# Mutating a minibinder against a Pseudomonas adhesin

The starting design was a 66-residue minibinder that laid two helices against an adhesin from Pseudomonas. The target sequence may represent a single domain of that protein.

Target: DDLASTGTPVRPTPQKSEIDVGADLGAGARPQVSYKNGQEVPYGTSGSVRPDWCVGNVCSVEVKNYNIAKNQSGLISNVSKQALQRAENLPQGMQQQVVIDIRGQAVTPVQRAQIVRGIVDKSNGAISPSSIRFKAE

Starting design: QPPLSLEEIKELYEEYRAKRKGLSPAGRRNALALIRRYIDQYKDYLRAQGDSSAETADADFNFSDQ

The binder's first helix placed Leu12 against target Lys16 and Ile19, while Glu15 and Lys19 formed salt bridges with target Lys16 and Asp20, respectively. On its second helix, Asn30 hydrogen-bonded to the target backbone, Leu34 nestled between a target helix and neighbouring strands, and Tyr38 and Gln41 hydrogen-bonded to target Glu18 and Gln32, respectively.

All structures and binding changes described here were computed by a model, and none was measured.

## 1. Glutamate 15 to lysine

Binder Glu15 lay against target Lys16 and formed a salt bridge with it. The predicted effect of lysine on affinity was strongly detrimental, so the starting design remained the running best.

The candidate could not be placed reliably on the target. Reversing the charge probably turned attraction to Lys16 into repulsion.

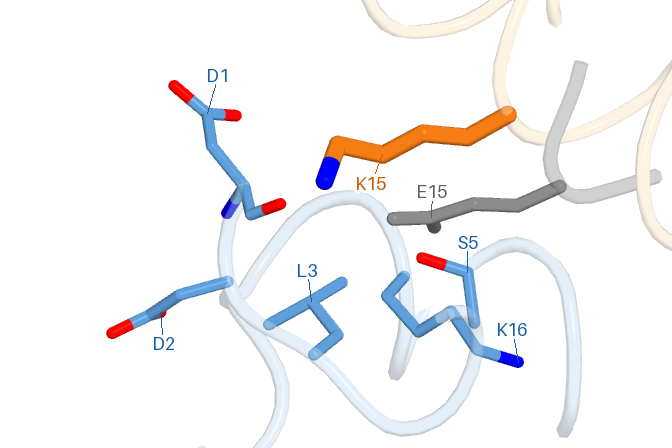
Glutamate 15 to lysine near target Lys16, with the old side chain in gray, the new one in orange and target residues in blue. In every panel, a dashed line is a polar contact in that particular model; a bond that most other predictions lack is treated as absent in the text.

## 2. Alanine 26 to glycine

Binder Ala26, in the second helix, rested on target Gly26. Scored against the target, the glycine candidate showed a predicted loss in affinity and was dropped.

The new glycine only grazed target Gly26 and Ala27. Removing the methyl group likely cost some packing, and glycine's flexibility may also have loosened the helix.

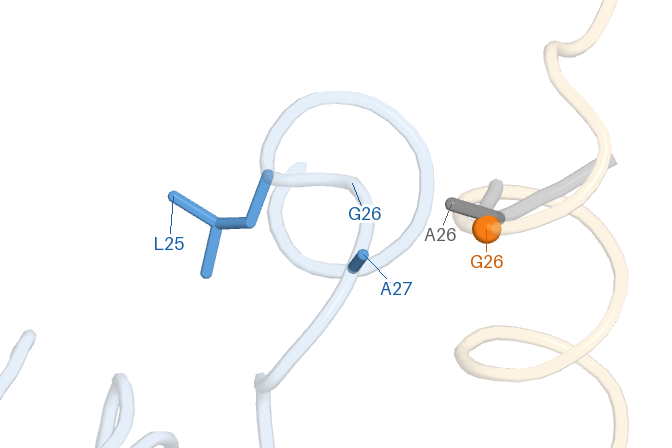
Alanine 26 to glycine beside target Leu25, Gly26 and Ala27.

## 3. Alanine 31 to valine and tyrosine 38 to tryptophan

Binder Ala31 scarcely reached target Ile19, while Tyr38 lay against target Gln15 and Ile19 and hydrogen-bonded to Glu18. The modelled affinity conferred by the pair exceeded that of the running best, and both mutations were carried forward.

Val31 packed against target Ile19 and Ala23, and Trp38 retained Gln15 and Ile19 without the hydrogen bond. Binder Leu12 lost its packing against target Lys16, as did binder Ile35 against Ile19. Better nonpolar coverage around Ile19 plausibly outweighed these losses, though neither mutation was tested alone.

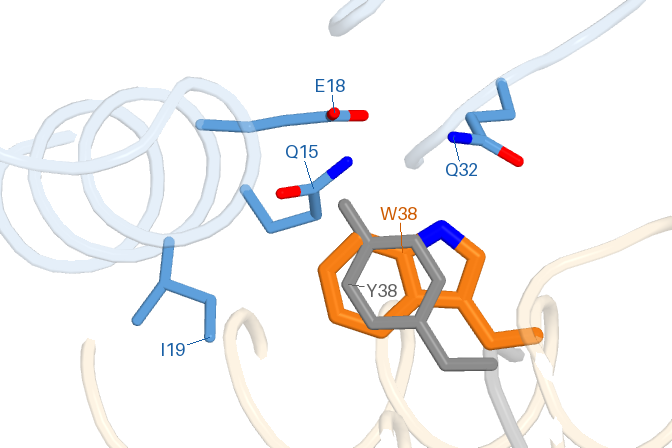
Tyrosine 38 to tryptophan among target Gln15, Glu18, Ile19 and Gln32.

## 4. Lysine 19 to arginine

In the new running best, binder Lys19 sat near the like charge of target Lys16. No effect on affinity was expected from arginine, and lysine stayed.

Arg19 formed a salt bridge with target Asp20. Water competes for charged groups at a protein surface, which may explain why the pairing earned so little.

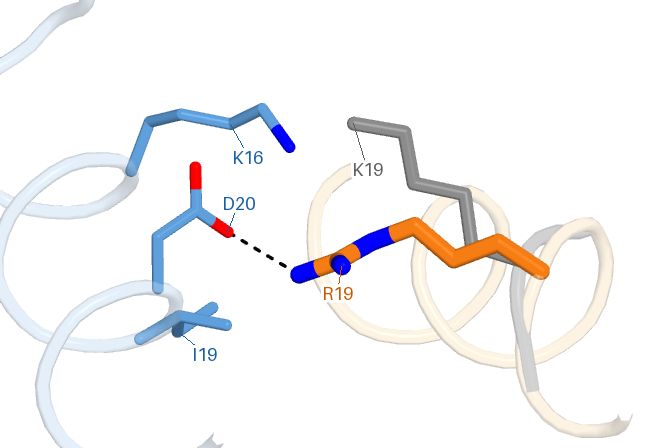
Lysine 19 to arginine near target Lys16, Ile19 and Asp20.

## 5. Aspartate 40 to glutamate and glutamine 41 to methionine

Binder Asp40 had no lasting target contact, whereas Gln41 hydrogen-bonded to target Gln32 and leaned on Tyr43. When scored, this candidate showed essentially no change in predicted affinity and was not kept.

Glu40 remained unengaged, and Met41 packed against target Gln32, Tyr43 and Arg50. Binder Arg37 replaced Leu34 in packing against Gln32, and binder Asp44 met Tyr43. The added packing may have just offset the lost hydrogen bond.

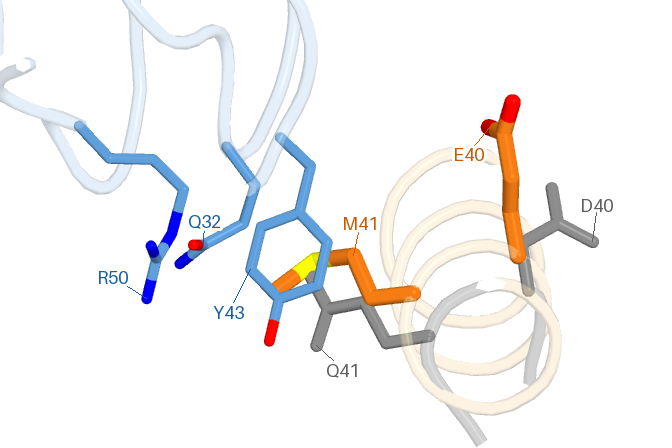
Aspartate 40 to glutamate and glutamine 41 to methionine, with target Gln32, Tyr43 and Arg50.

## 6. Lysine 19 to arginine and glutamine 41 to methionine

Binder Lys19 neighboured target Lys16, and Gln41 engaged target Gln32 and Tyr43. The computed affinity with both replaced roughly equalled that of the running best, which stood.

Arg19 paired with target Asp20 but remained close to Lys16, while Met41 lay against Gln32 and Tyr43. Packing against Gln32 again passed from binder Leu34 to Arg37, and binder Leu23 eased off target Ala23. These exchanges appeared to add nothing overall.

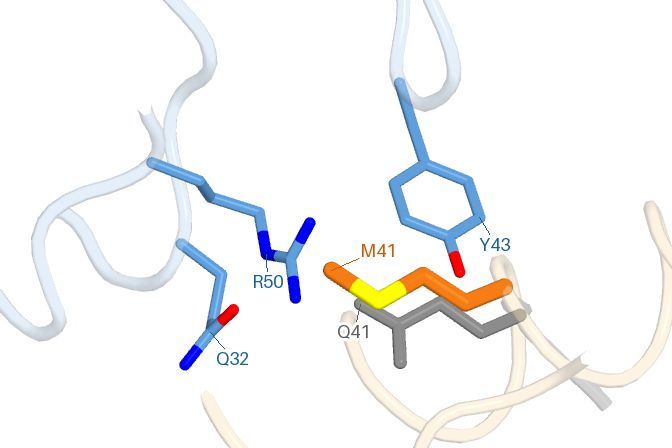
Glutamine 41 to methionine beside target Gln32, Tyr43 and Arg50.

## 7. Glutamine 41 to methionine

This mutation alone removed the binder amide that bonded to target Gln32 beside Tyr43. Its expected effect on affinity was negligible, and glutamine was retained.

Met41 contacted target Gln32, Tyr43 and Arg50. Binder Arg37 once more took over from Leu34 at Gln32, and binder Ala26 lost its packing against target Gly26. Polar and nonpolar contacts seemed about equally useful at position 41.

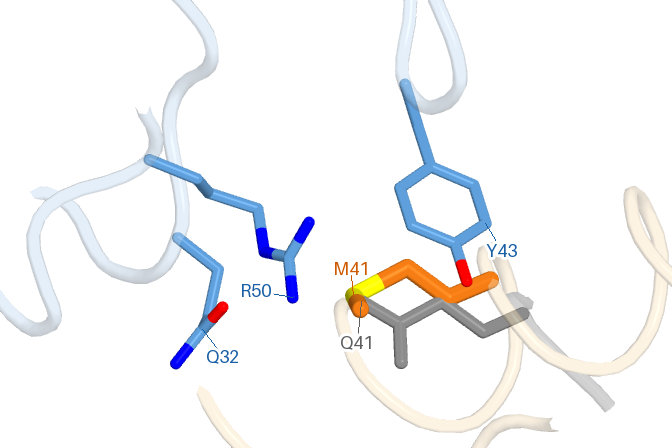
Glutamine 41 to methionine, with target Gln32, Tyr43 and Arg50.

## 8. Lysine 19 to phenylalanine and asparagine 30 to isoleucine

Binder Lys19 lay near target Lys16. Binder Asn30 hydrogen-bonded to the backbone of target Gly22, Leu25 and Gly26 and rested on Trp53. Scored against the target, the candidate showed a large predicted loss in affinity and was discarded.

No dependable bound arrangement emerged. Isoleucine's side chain cannot hydrogen-bond to the backbone groups exposed where a target helix ends, making it the likelier culprit, although Phe19 may have contributed.

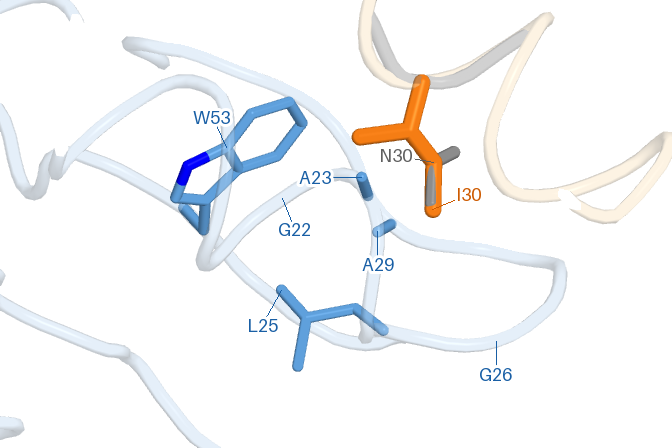
Asparagine 30 to isoleucine, overlaid on the earlier design's pose near target Gly22, Leu25, Gly26 and Trp53.

## 9. Glutamate 15 to alanine and tryptophan 38 to histidine

At this stage binder Glu15 only brushed target Lys16, while Trp38 covered target Gln15 and Ile19. The predicted affinity conferred by these mutations trailed far behind that of the running best, and neither was kept.

Ala15 just reached target Ile19, and His38 hydrogen-bonded to target Glu18 and touched Gln32. Binder Ala26, Leu34 and Gln41 lost contacts, while Gln1 and Arg37 gained some. A hydrogen bond was probably a poor substitute for the large ring over Ile19, but the two mutations' effects could not be separated.

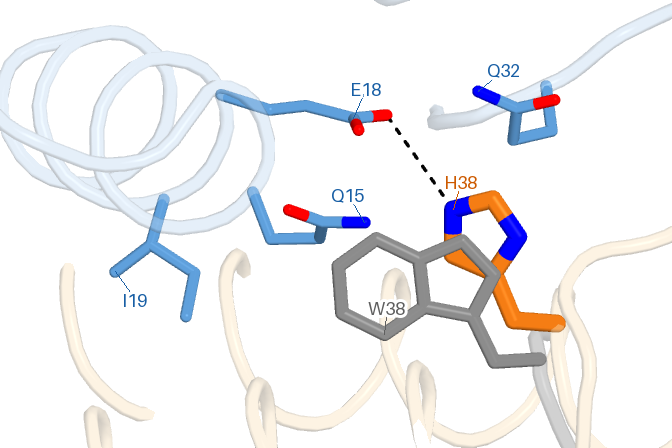
Tryptophan 38 to histidine among target Gln15, Glu18, Ile19 and Gln32.

## 10. Leucine 23 to methionine

Binder Leu23, in the loop between the helices, rested against target Ala23. No appreciable effect on affinity was predicted for methionine, so leucine stayed.

Met23 made the same contact, suggesting that either nonpolar side chain could cover alanine's small methyl group.

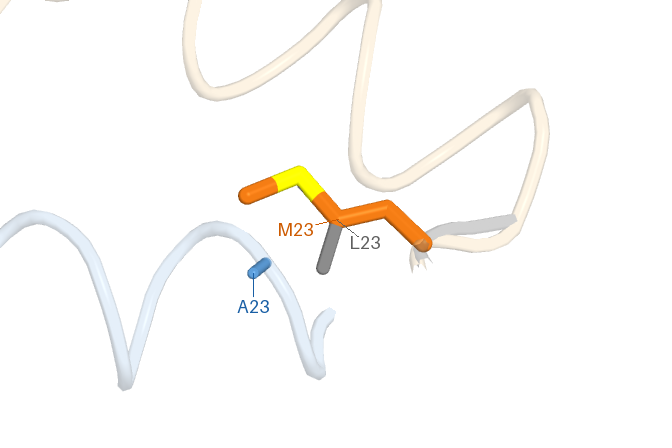
Leucine 23 to methionine beside target Ala23.

## 11. Glutamine 49 to asparagine

Binder Gln49 lay far along the second helix, without a persistent target partner. The candidate's computed affinity showed little change, and it was not adopted.

Asn49 was equally uninvolved, so shortening the side chain presumably left the interface alone.

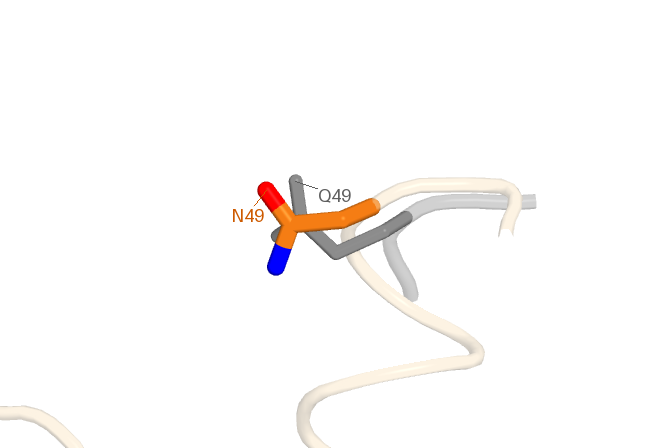
Glutamine 49 to asparagine, with no target residue near enough to draw.

## 12. Lysine 19 to glutamate

This mutation reversed the charge of binder Lys19, next to positively charged target Lys16. The modelled affinity it conferred about matched that of the running best, which was retained.

Glu19 formed a salt bridge with Lys16 but now sat near negatively charged target Asp20. Between opposite charges, either sign probably met both attraction and repulsion.

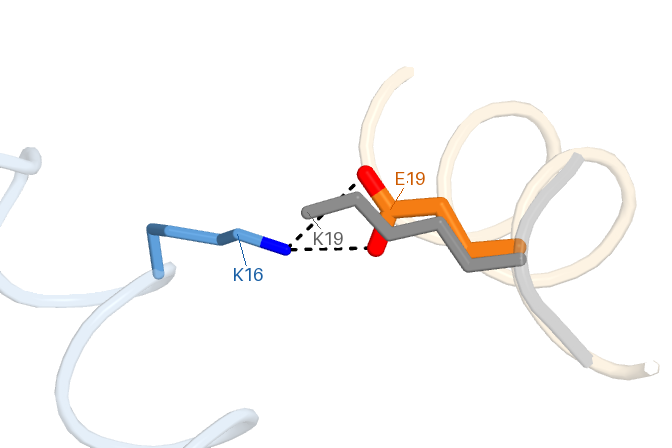
Lysine 19 to glutamate beside target Lys16.

## 13. Asparagine 30 to proline and leucine 34 to valine

Binder Asn30 bonded to the target backbone beside Trp53, and Leu34 sat among target Glu18, Ile19, Pro31, Gln32 and Trp53. The predicted effect on affinity was severely detrimental, and the pair was rejected.

The model found no convincing placement. Proline lacks asparagine's side-chain amide and can distort a helix, while valine has less reach than leucine. Either or both could have been responsible.

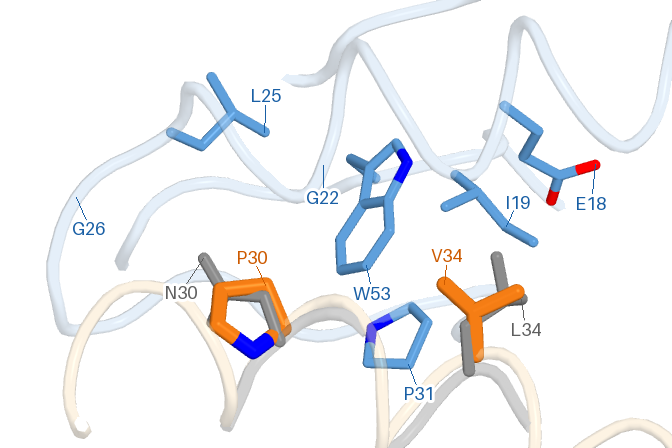
Asparagine 30 to proline and leucine 34 to valine, overlaid on the earlier design's pose near target Ile19, Gly22, Pro31 and Trp53.

## 14. Isoleucine 39 to leucine

Binder Ile39, in the second helix, made no sustained contact with the target. Once scored, the leucine candidate showed a predicted gain in affinity and became the running best.

Leu39 did not engage the target either, and binder Leu23 loosened from target Ala23, so the contacts did not explain the gain. Leucine's greater preference for helices was one possible cause.

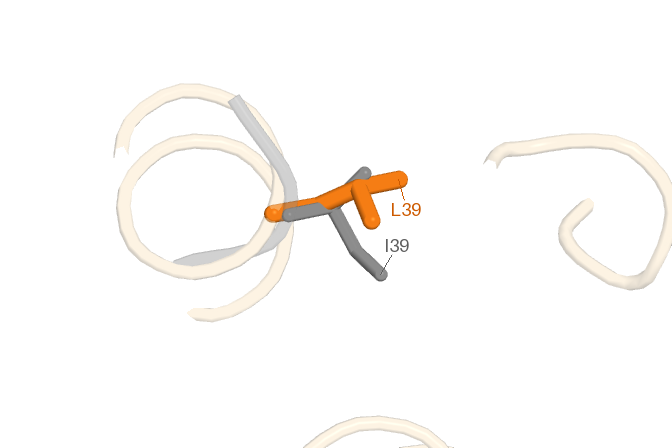
Isoleucine 39 to leucine, with no target residue near enough to draw.

## 15. Leucine 23 to methionine and glutamine 41 to methionine

Binder Leu23 now only skimmed target Ala23, and Gln41 still engaged target Gln32 and Tyr43. The predicted affinity with two methionines was about level with that of the running best, so neither was kept.

Met23 found no stable partner, while Met41 lay against Gln32 and Tyr43. Binder Gln1 and Pro3 reached Tyr43, and Arg37 packed against Gln32. Binder Glu15 lost its salt bridge to target Lys16, suggesting that this bridge was dispensable or compensated.

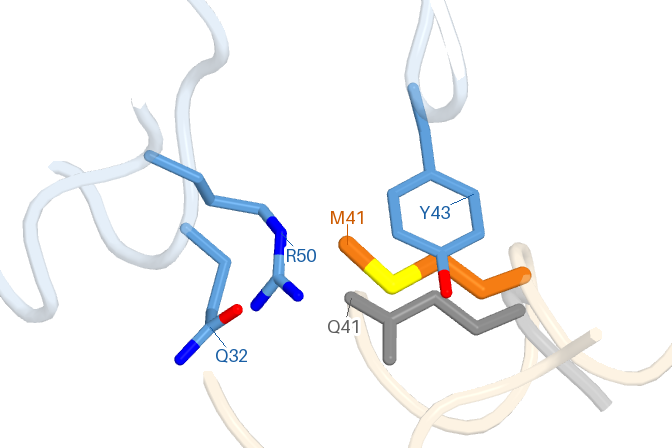
Glutamine 41 to methionine near target Gln32, Tyr43 and Arg50.

## 16. Leucine 12 to asparagine and leucine 23 to glutamine

Binder Leu12 packed against target Gln15 and Ile19, while Leu23 grazed target Ala23. The computed effect of these polar replacements on affinity was detrimental, and both leucines stayed.

Asn12 retained only Ile19, and Gln23 had no lasting contact. Since position 23 was already marginal, poorer nonpolar packing at position 12 seemed the likelier cause, though it was not isolated.

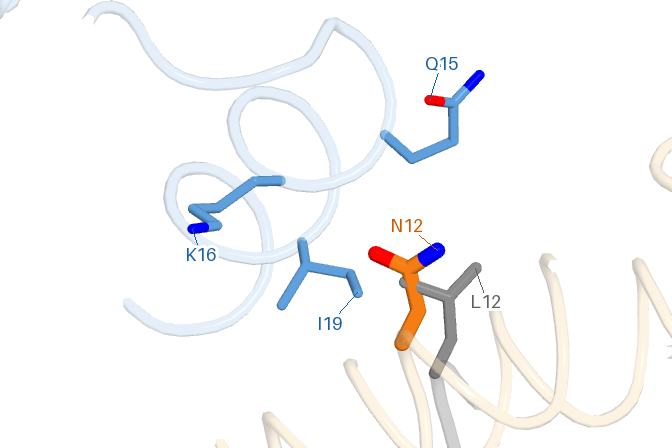
Leucine 12 to asparagine beside target Gln15, Lys16 and Ile19.

## 17. Glutamate 15 to aspartate and leucine 23 to methionine

In this running best, binder Glu15 formed a salt bridge with target Lys16, and Leu23 lightly touched target Ala23. Scored against the target, the candidate showed no real change in predicted affinity and was set aside.

The shorter Asp15 hardly reached Lys16, while Met23 settled against Ala23. Avoiding a positive charge at position 15 may have mattered more than keeping the bridge, although Met23 could have masked a small cost.

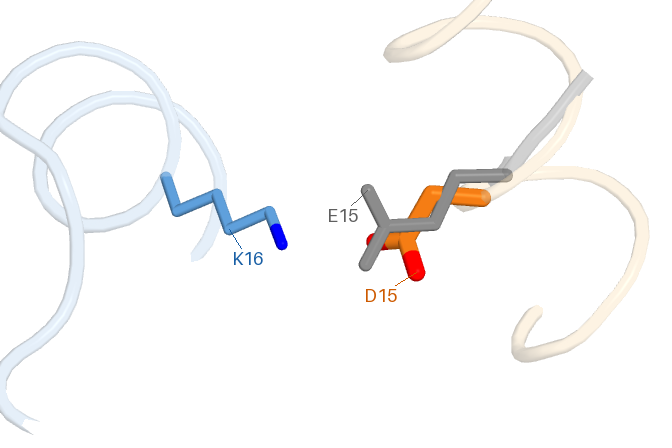
Glutamate 15 to aspartate beside target Lys16.

## 18. Leucine 23 to methionine and leucine 34 to phenylalanine

Binder Leu23 brushed target Ala23, whereas Leu34 was surrounded by target Glu18, Ile19, Pro31, Gln32 and Trp53. The modelled affinity conferred by the pair fell far below that of the running best, which stood.

No reliable complex was obtained. Methionine 23 had been tolerated alone, which pointed to Phe34, whose rigid ring was probably too bulky for the site.

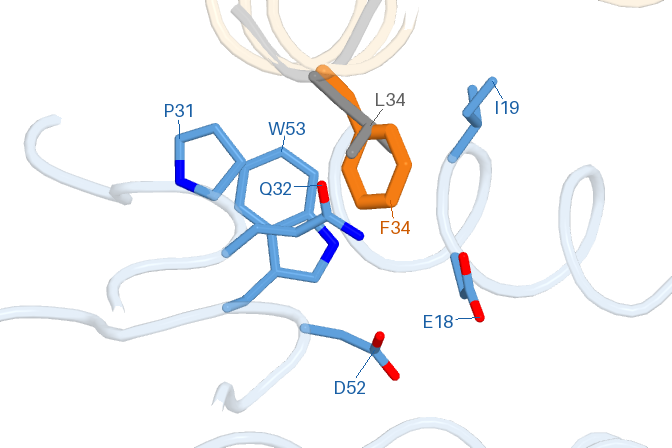
Leucine 34 to phenylalanine among target Glu18, Ile19, Pro31, Gln32 and Trp53.

## 19. Arginine 37 to alanine and glutamine 41 to aspartate

Binder Arg37 lay on target Pro31 and hydrogen-bonded to the backbone of Gln32, while binder Gln41 engaged Gln32 and Tyr43. Essentially no effect on affinity was expected, and the running best was kept.

Ala37 packed against Gln32, and Asp41 touched Tyr43 and formed a salt bridge with target Arg50. That bridge may have repaid the lost hydrogen bonds, or those bonds may have been worth little.

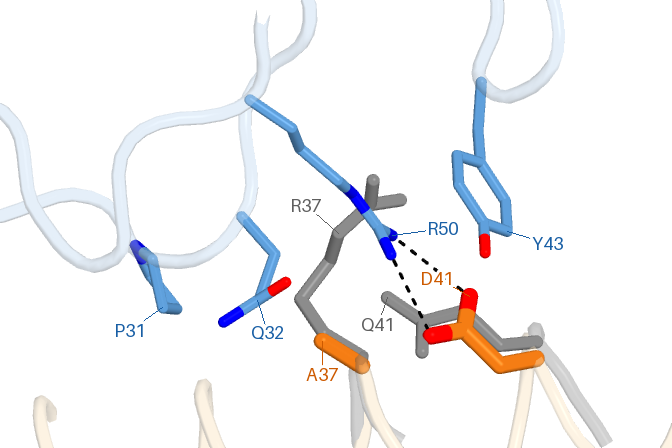
Arginine 37 to alanine and glutamine 41 to aspartate, with target Pro31, Gln32, Tyr43 and Arg50.

## The final design and what the target favored

The overall best was candidate 14, which carried alanine 31 to valine, tyrosine 38 to tryptophan and isoleucine 39 to leucine. Its predicted binding was far better than the starting design's, and its interface was modelled with confidence.

Final design: QPPLSLEEIKELYEEYRAKRKGLSPAGRRNVLALIRRWLDQYKDYLRAQGDSSAETADADFNFSDQ

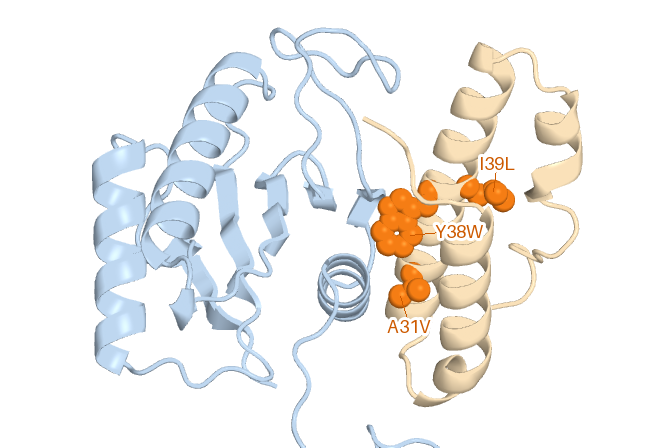
The final complex, with the target in pale blue, the binder in pale orange and the side chains that differ from the start as orange spheres.

The predictions favored an interface carried by the binder's second helix, with nonpolar side chains gathered around target Ile19. That meant leucine at 34, valine at 31 together with tryptophan at 38, and support from Leu12 on the first helix. They also favored keeping Asn30 to bond with the target backbone, alanine over glycine at 26, and an acidic residue at 15 near target Lys16. Leucine was preferred at 39, for reasons the contacts did not reveal. Binder positions 19, 23, 37, 40, 41 and 49 accepted substitutions without predicted benefit, even when new salt bridges appeared.

The clearest things to avoid, by these predictions, were lysine at 15, glycine at 26 and a bulky ring at 34. Candidates that replaced Asn30, shortened Leu34 or put polar residues at 12 or 38 also fared poorly, though each carried a second mutation that may have shared the blame.